Target: VVA0879 family protein from Ruthenibacterium lactatiformans

Target sequence: MKYKKIQTEQQWLNEGIAKYGAWIPNWRFKCPCCGRINTAEEFDKVGLDVEDASQFCIGNFKKKTGCNYATMRTISRHNEGCRLIRFDDGRRLAVFDFSD

Starting nanobody, numbered sequentially along the chain: QVQLVESGGGPVEAGGSLRLSCAASGRTDGISSMAWFRQAPGKEREFLSVLWRNWSLASIADSVKGRFTMSRDPAKITVYLQMNGLKPEDTAVYYCAARRRGSGGYSDQPEPYGDWGQGTQVTVSS

All structures and binding outcomes here are computed predictions, not measurements.

## Design 1

Q: In the binder's CDR2, W52 rests against target I24, P25 and V50, and N54 hydrogen-bonds to target E51. What does W52Y/N54F do?

A: It outperforms the start in silico and becomes the reference. Y52 trades target P25 for E51, F54 packs on E51 and bonds to it through its backbone, and binder W55 gains target F29. The loop may sit more snugly, though neither change can be credited alone.

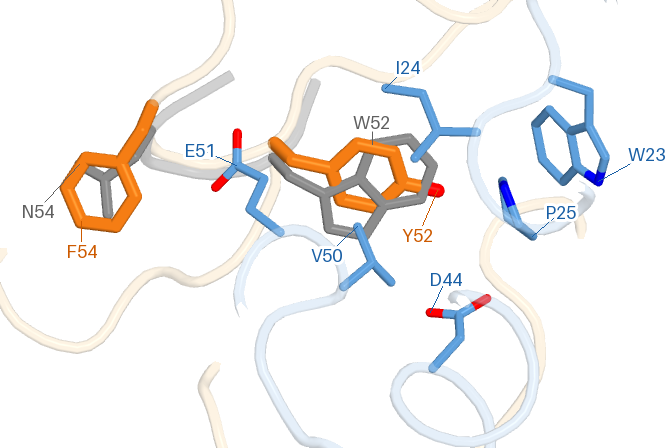
W52Y/N54F near target I24, P25, V50 and E51, with old side chains gray, new ones orange and target residues blue. Here and below, any dashes link polar atoms that lie close in one sampled model; the discussion ignores those that don't recur across predictions.

## Design 2

Q: Binder W55 nestles among target W12, I24, W27, F29, E51 and S54, while R99 in CDR3 forms a salt bridge with target D44. How does W55L/R99Y fare?

A: The predicted loss is large. The binder shifts, L55 reaches only target E9, and Y99 hydrogen-bonds to D44. Leucine probably cannot fill the aromatic pocket that suits tryptophan.

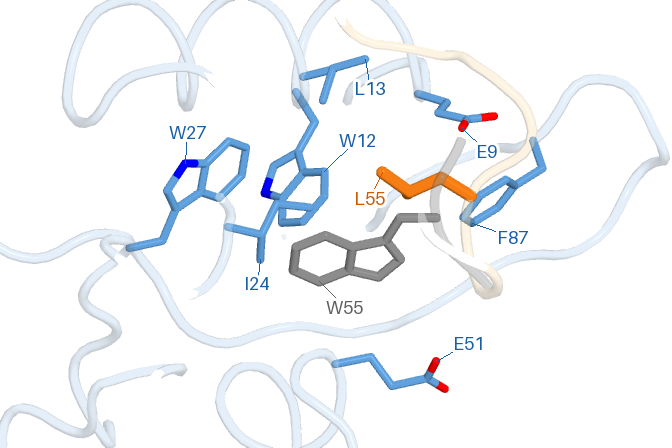
W55L with target E9, W12, I24 and W27.

## Design 3

Q: Binder G30, in CDR1, makes no lasting target contact. What if it changes along with pocket-filling W55 and salt-bridging R99, in G30S/W55L/R99Y?

A: This ranks far worse than the reference. S30 makes no lasting contact either, and the pose moves, leaving L55 against target E9, L13 and F87. Serine seems unable to offset the other changes.

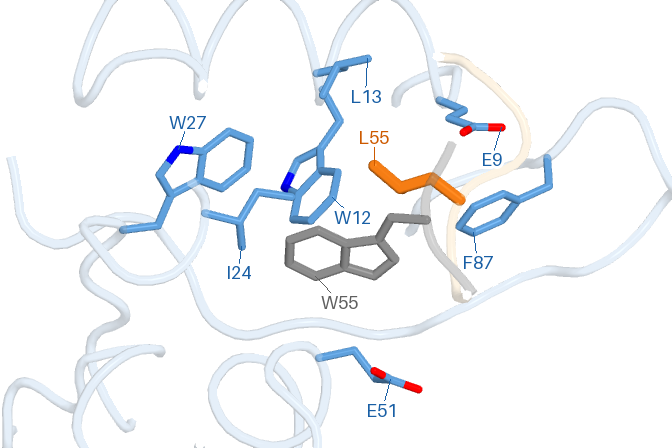
W55L with target E9, L13, W27 and F87.

## Design 4

Q: Binder F54 lies on target E51, beside W55 in its pocket. What is the effect of F54N/W55L?

A: The predicted effect is strongly negative. N54 hydrogen-bonds to E51 as it did at the start, but L55 touches only target I24 and E51. With R99 intact this time, suspicion falls on the missing tryptophan.

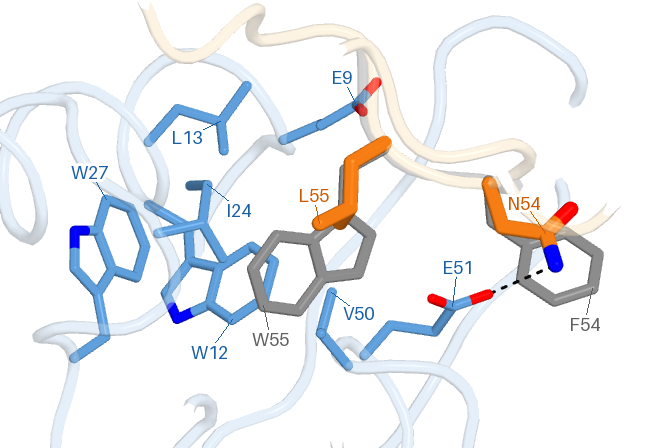
F54N/W55L with target W12, I24, W27 and E51.

## Design 5

Q: G30S/W55L pairs a binder position without steady contacts with the one packed between target W12 and W27. How does it rank?

A: Far worse, and no reliable pose emerges. Since G30 contributes no steady contact, W55L is the likelier cause.

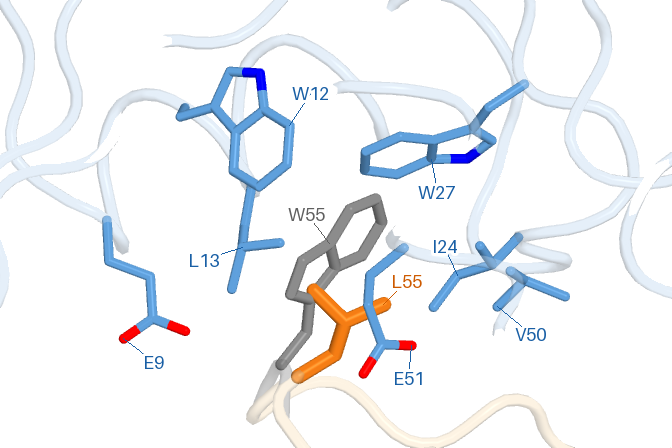
W55L with target W12, I24, W27 and E51.

## Design 6

Q: In CDR3, R99 pairs with target D44, R101 pairs with target D49 and D52, and S103 grazes target G47. What follows from R99N/R101Y/S103Q?

A: The design underperforms in silico. N99 holds no steady contact, Y101 lies against D49, and Q103 still only grazes G47. The salt bridges disappear with little in their place, which may explain the drop.

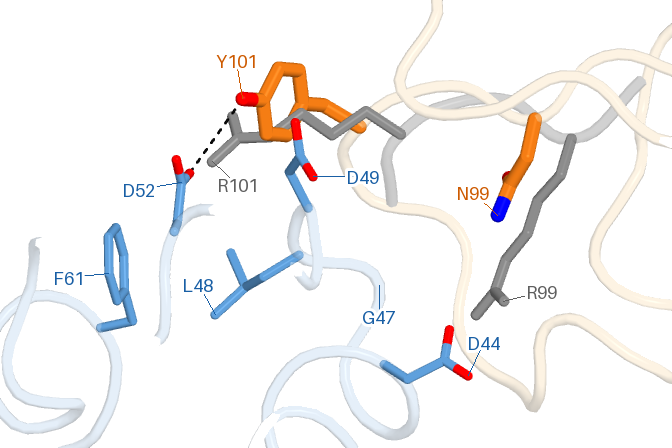
R99N/R101Y with target D44, G47, D49 and D52.

## Design 7

Q: Binder V50 touches target W23, L57 lies along target L13, I17, I24 and W27, and S103 brushes target G47. What does V50N/L57I/S103R bring?

A: A large predicted loss, with no dependable pose. Polar asparagine may suit W23 poorly, and isoleucine's different branching may misfit the hydrophobic patch, but the changes cannot be separated.

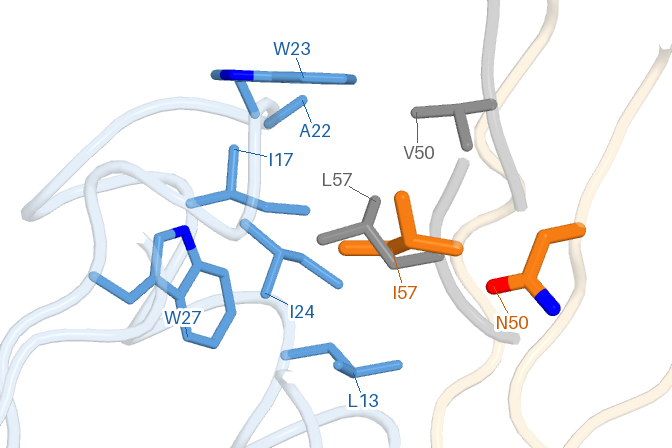
V50N/L57I with target L13, I17, W23, I24 and W27.

## Design 8

Q: Binder S56 hydrogen-bonds to target E9 through both side chain and backbone, and G102 shares a backbone bond with target G47. How does S56E/G102N compare?

A: It is predicted to be deleterious. N102 keeps the backbone bond, but E56 only skims target E9 and L13. Setting one glutamate beside another plausibly replaces hydrogen bonding with repulsion.

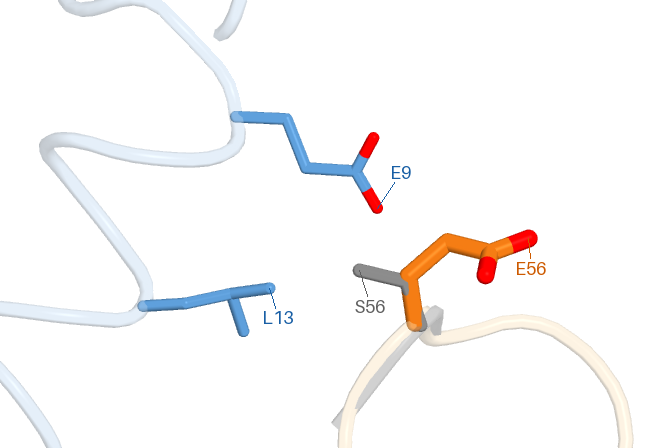
S56E with target E9 and L13.

## Design 9

Q: Binder Y52 contacts target I24, V50 and E51, and S107 hydrogen-bonds to target D44. What happens with Y52W/S107N?

A: It ranks far worse and yields no trustworthy pose. The start accommodated W52, so S107N or a poor match between W52 and F54 may be responsible.

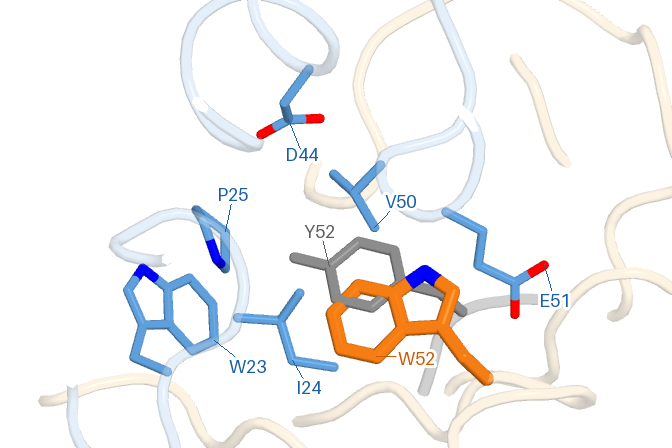
Y52W with target I24, P25, V50 and E51.

## Design 10

Q: Binder R101 bridges to target D49 and D52, while Y106 leans on target E41 and K45. What does R101K/Y106Q do?

A: It is predicted to be neutral, and the reference stays. K101 only brushes target G47 and D49, and Q106 lightly touches E41, D44 and K45. The old contacts apparently add little in this pose.

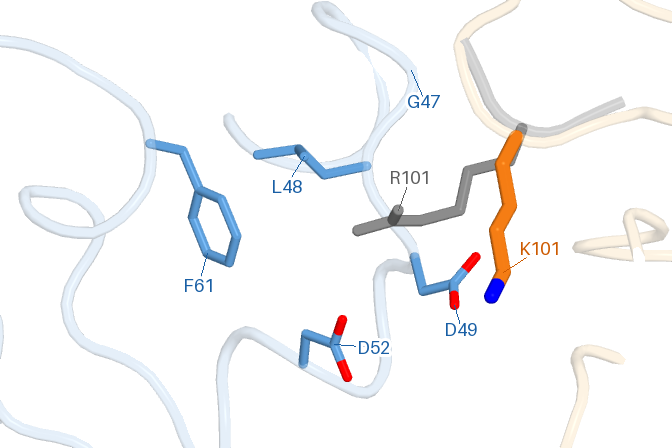
R101K with target G47, D49 and D52.

## Design 11

Q: Binder Y52 sits against target I24, V50 and E51, while R99 and R101 pair with the target's aspartates. How does Y52A/R99G/R101M fare?

A: It brings a predicted gain and becomes the reference. A52 touches target E51, G99 has no steady contact, and M101 rests on target D49. Binder Y106 now packs against target W23, I24, P25 and V50, and L57 adds target A22, although binder S59 and G105 lose hydrogen bonds.

Smaller residues at 52 and 99 may let Y106 reach this hydrophobic surface, repaying the lost salt bridges. No change is tested alone.

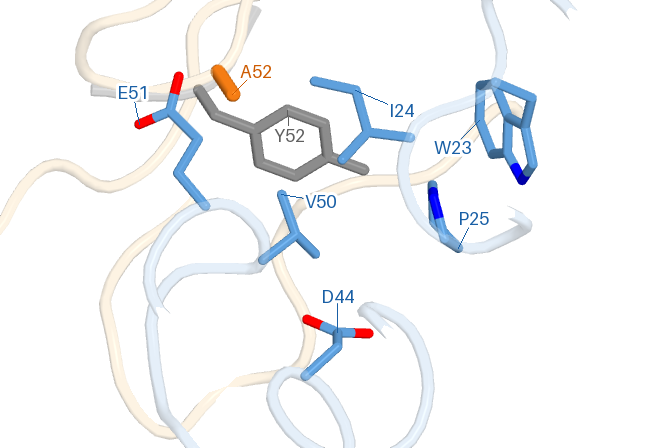
Y52A with target W23, I24, P25, V50 and E51.

## Design 12

Q: Binder W55 still fills its pocket, now also touching target L13, and M101 lies on target D49. What is the effect of W55L/M101R?

A: It is predicted to be strongly deleterious, with no reliable pose. Earlier references carried R101, so losing tryptophan is the more familiar suspect, though arginine may fit this arrangement less well.

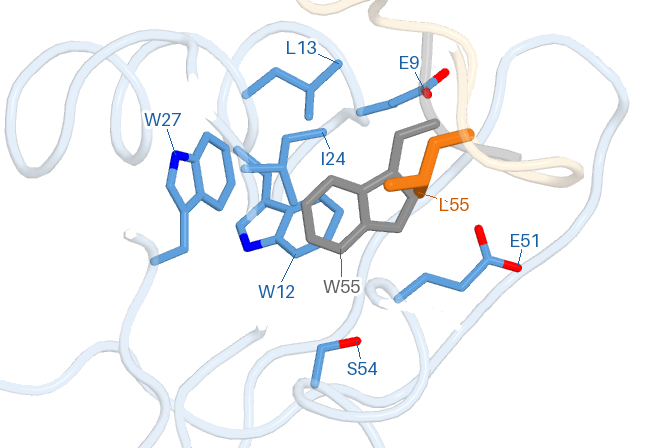
W55L with target W12, L13, I24 and W27.

## Design 13

Q: Binder A52 touches target E51, W55 occupies the aromatic pocket, and G99 has no steady partner. How does A52Y/W55L/G99Y rank?

A: Far worse. In a shifted pose, Y52 covers target I24, P25 and V50, L55 meets target E9, W12 and F87, and Y99 bonds to target D44. Binder R53 loses its salt bridge to target D49. The tyrosines may crowd Y106 while leucine underfills the pocket.

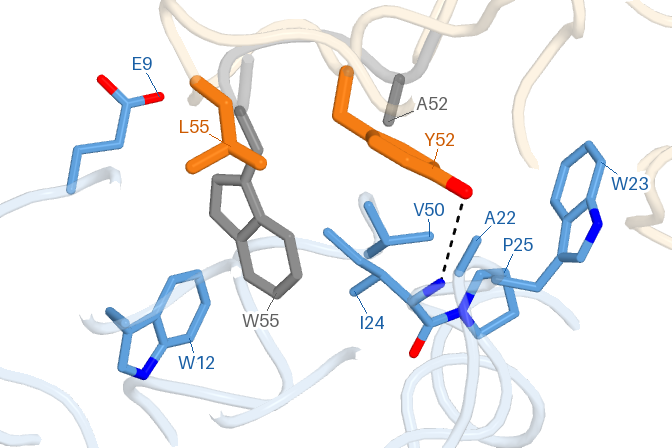
A52Y/W55L with target E9, W12, I24, P25 and V50.

## Design 14

Q: What comes of A52Y/W55L/M101R, which alters the binder residues on target E51, in the W12/W27 pocket and on D49?

A: The design underperforms badly in silico, and its pose is uncertain. Y52 and R101 worked together in an earlier reference, which again points to W55L, although G99 is also a difference.

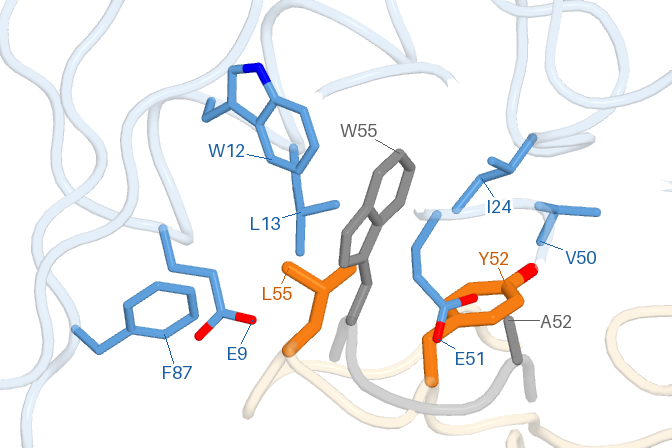
A52Y/W55L with target W12, I24, V50 and E51.

## Design 15

Q: Binder L57 covers target L13, I17, A22, I24 and W27, while S59 and D108 flank target W23. What does L57D/S59Y/D108N do?

A: The predicted effect is sharply negative, and no convincing pose is found. Burying aspartate against a hydrophobic patch is probably costly, and tyrosine may be too bulky beside W23.

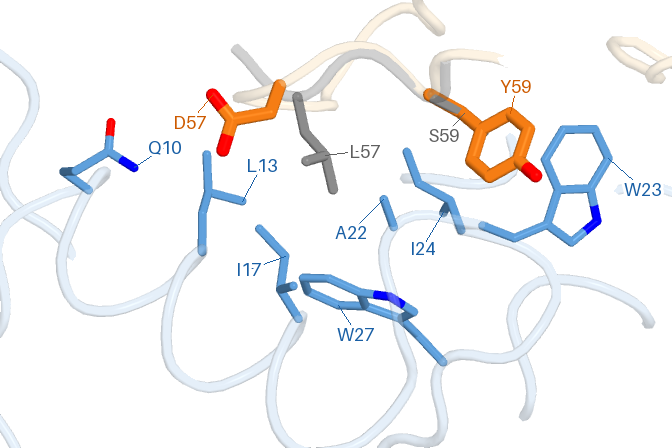
L57D/S59Y laid onto the reference pose, with target L13, I17, W23, I24 and W27.

## Design 16

Q: Binder A52 and F54 both contact target E51, and M101 contacts target D49. How does A52W/F54S/M101R compare?

A: It ranks far worse, without a dependable pose. Tryptophan could compete for the surface Y106 now occupies, and serine offers less packing than phenylalanine, but both explanations are tentative.

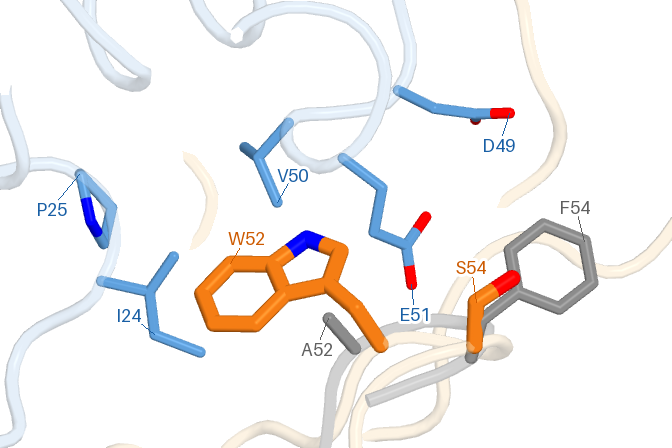
A52W/F54S with target I24, P25, V50 and E51.

## Design 17

Q: Binder G99 has no lasting target contact, and M101 rests on target D49. What follows from G99Y/M101R?

A: A large predicted loss, with no trustworthy pose. CDR2 is unchanged, so CDR3 changes alone can do this. Contacts offer no explanation, though the rearranged loop may need glycine's small size or flexibility.

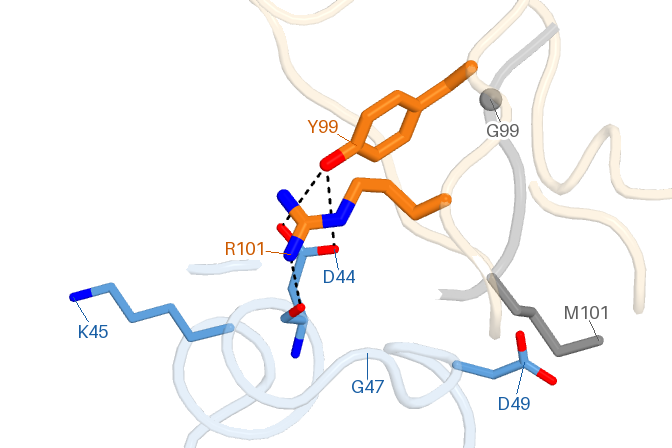
G99Y/M101R with target D44, G47 and D49.

## Design 18

Q: Binder A52 touches target E51, L57 covers the patch around target I17, and Y106 lies on target W23, I24, P25 and V50. How does A52M/L57V/Y106F fare?

A: It is predicted to be strongly deleterious, and the pose is unreliable. All the new residues are hydrophobic, so shape may matter: methionine adds bulk, valine shortens the reach, and phenylalanine drops a hydroxyl.

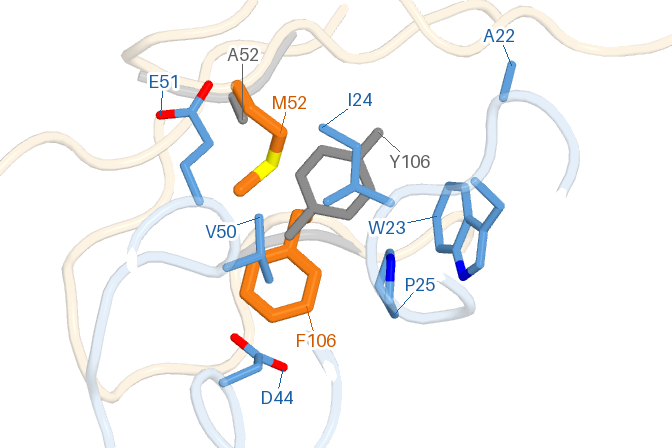
A52M/Y106F laid onto the reference pose, with target W23, I24, P25, V50 and E51.

## Design 19

Q: Binder R53 forms a salt bridge with target D49 and a backbone bond to target E51, while S59 and D108 touch target W23. What does R53I/S59T/D108N do?

A: It underperforms by a wide margin in silico. T59 and N108 keep touching W23, and T59 adds a bond to target A22's backbone. But I53 only grazes E51, and binder S56 loses its bonds to target E9. Removing arginine may loosen CDR2, despite a new bond from binder S32 to D49.

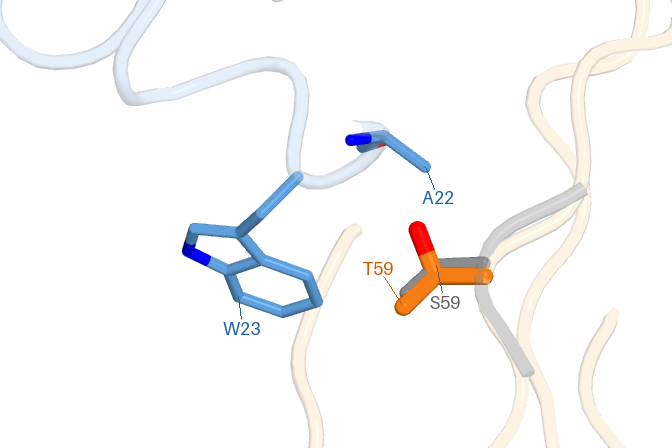
S59T with target A22 and W23.

## The best design

Design 11 ranks best, far above the start in silico. It carries W52A/N54F/R99G/R101M and has a confidently predicted interface.

Final sequence: QVQLVESGGGPVEAGGSLRLSCAASGRTDGISSMAWFRQAPGKEREFLSVLARFWSLASIADSVKGRFTMSRDPAKITVYLQMNGLKPEDTAVYYCAAGRMGSGGYSDQPEPYGDWGQGTQVTVSS

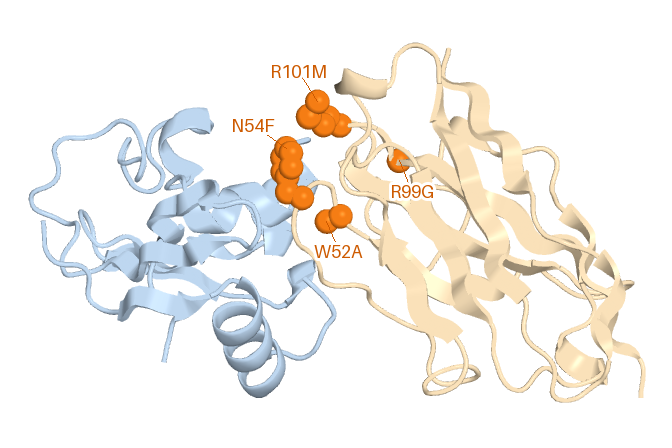
The final complex, with target pale blue, binder pale orange and side chains differing from the start as orange spheres.

## What this target wants

The predictions favor a binder anchored by CDR2. They call for tryptophan at 55, in the pocket around target W12, I24, W27 and F29, and leucine at 57, across target L13, I17 and I24. Around these, R53 pairs with target D49, F54 packs on target E51, and S56 hydrogen-bonds to target E9.

They also favor small residues at 52 and 99 together with M101, a combination in which Y106 covers target W23, I24, P25 and V50. Binder V50, S59 and D108 complete the packing on W23, and CDR3 salt bridges appear dispensable in this arrangement.

The predictions argue against leucine at 55, acidic residues at 56 or 57, losing R53, and returning bulk to 52 or 99 once Y106 has moved. Because the changes always come in groups, each single-position preference remains an inference.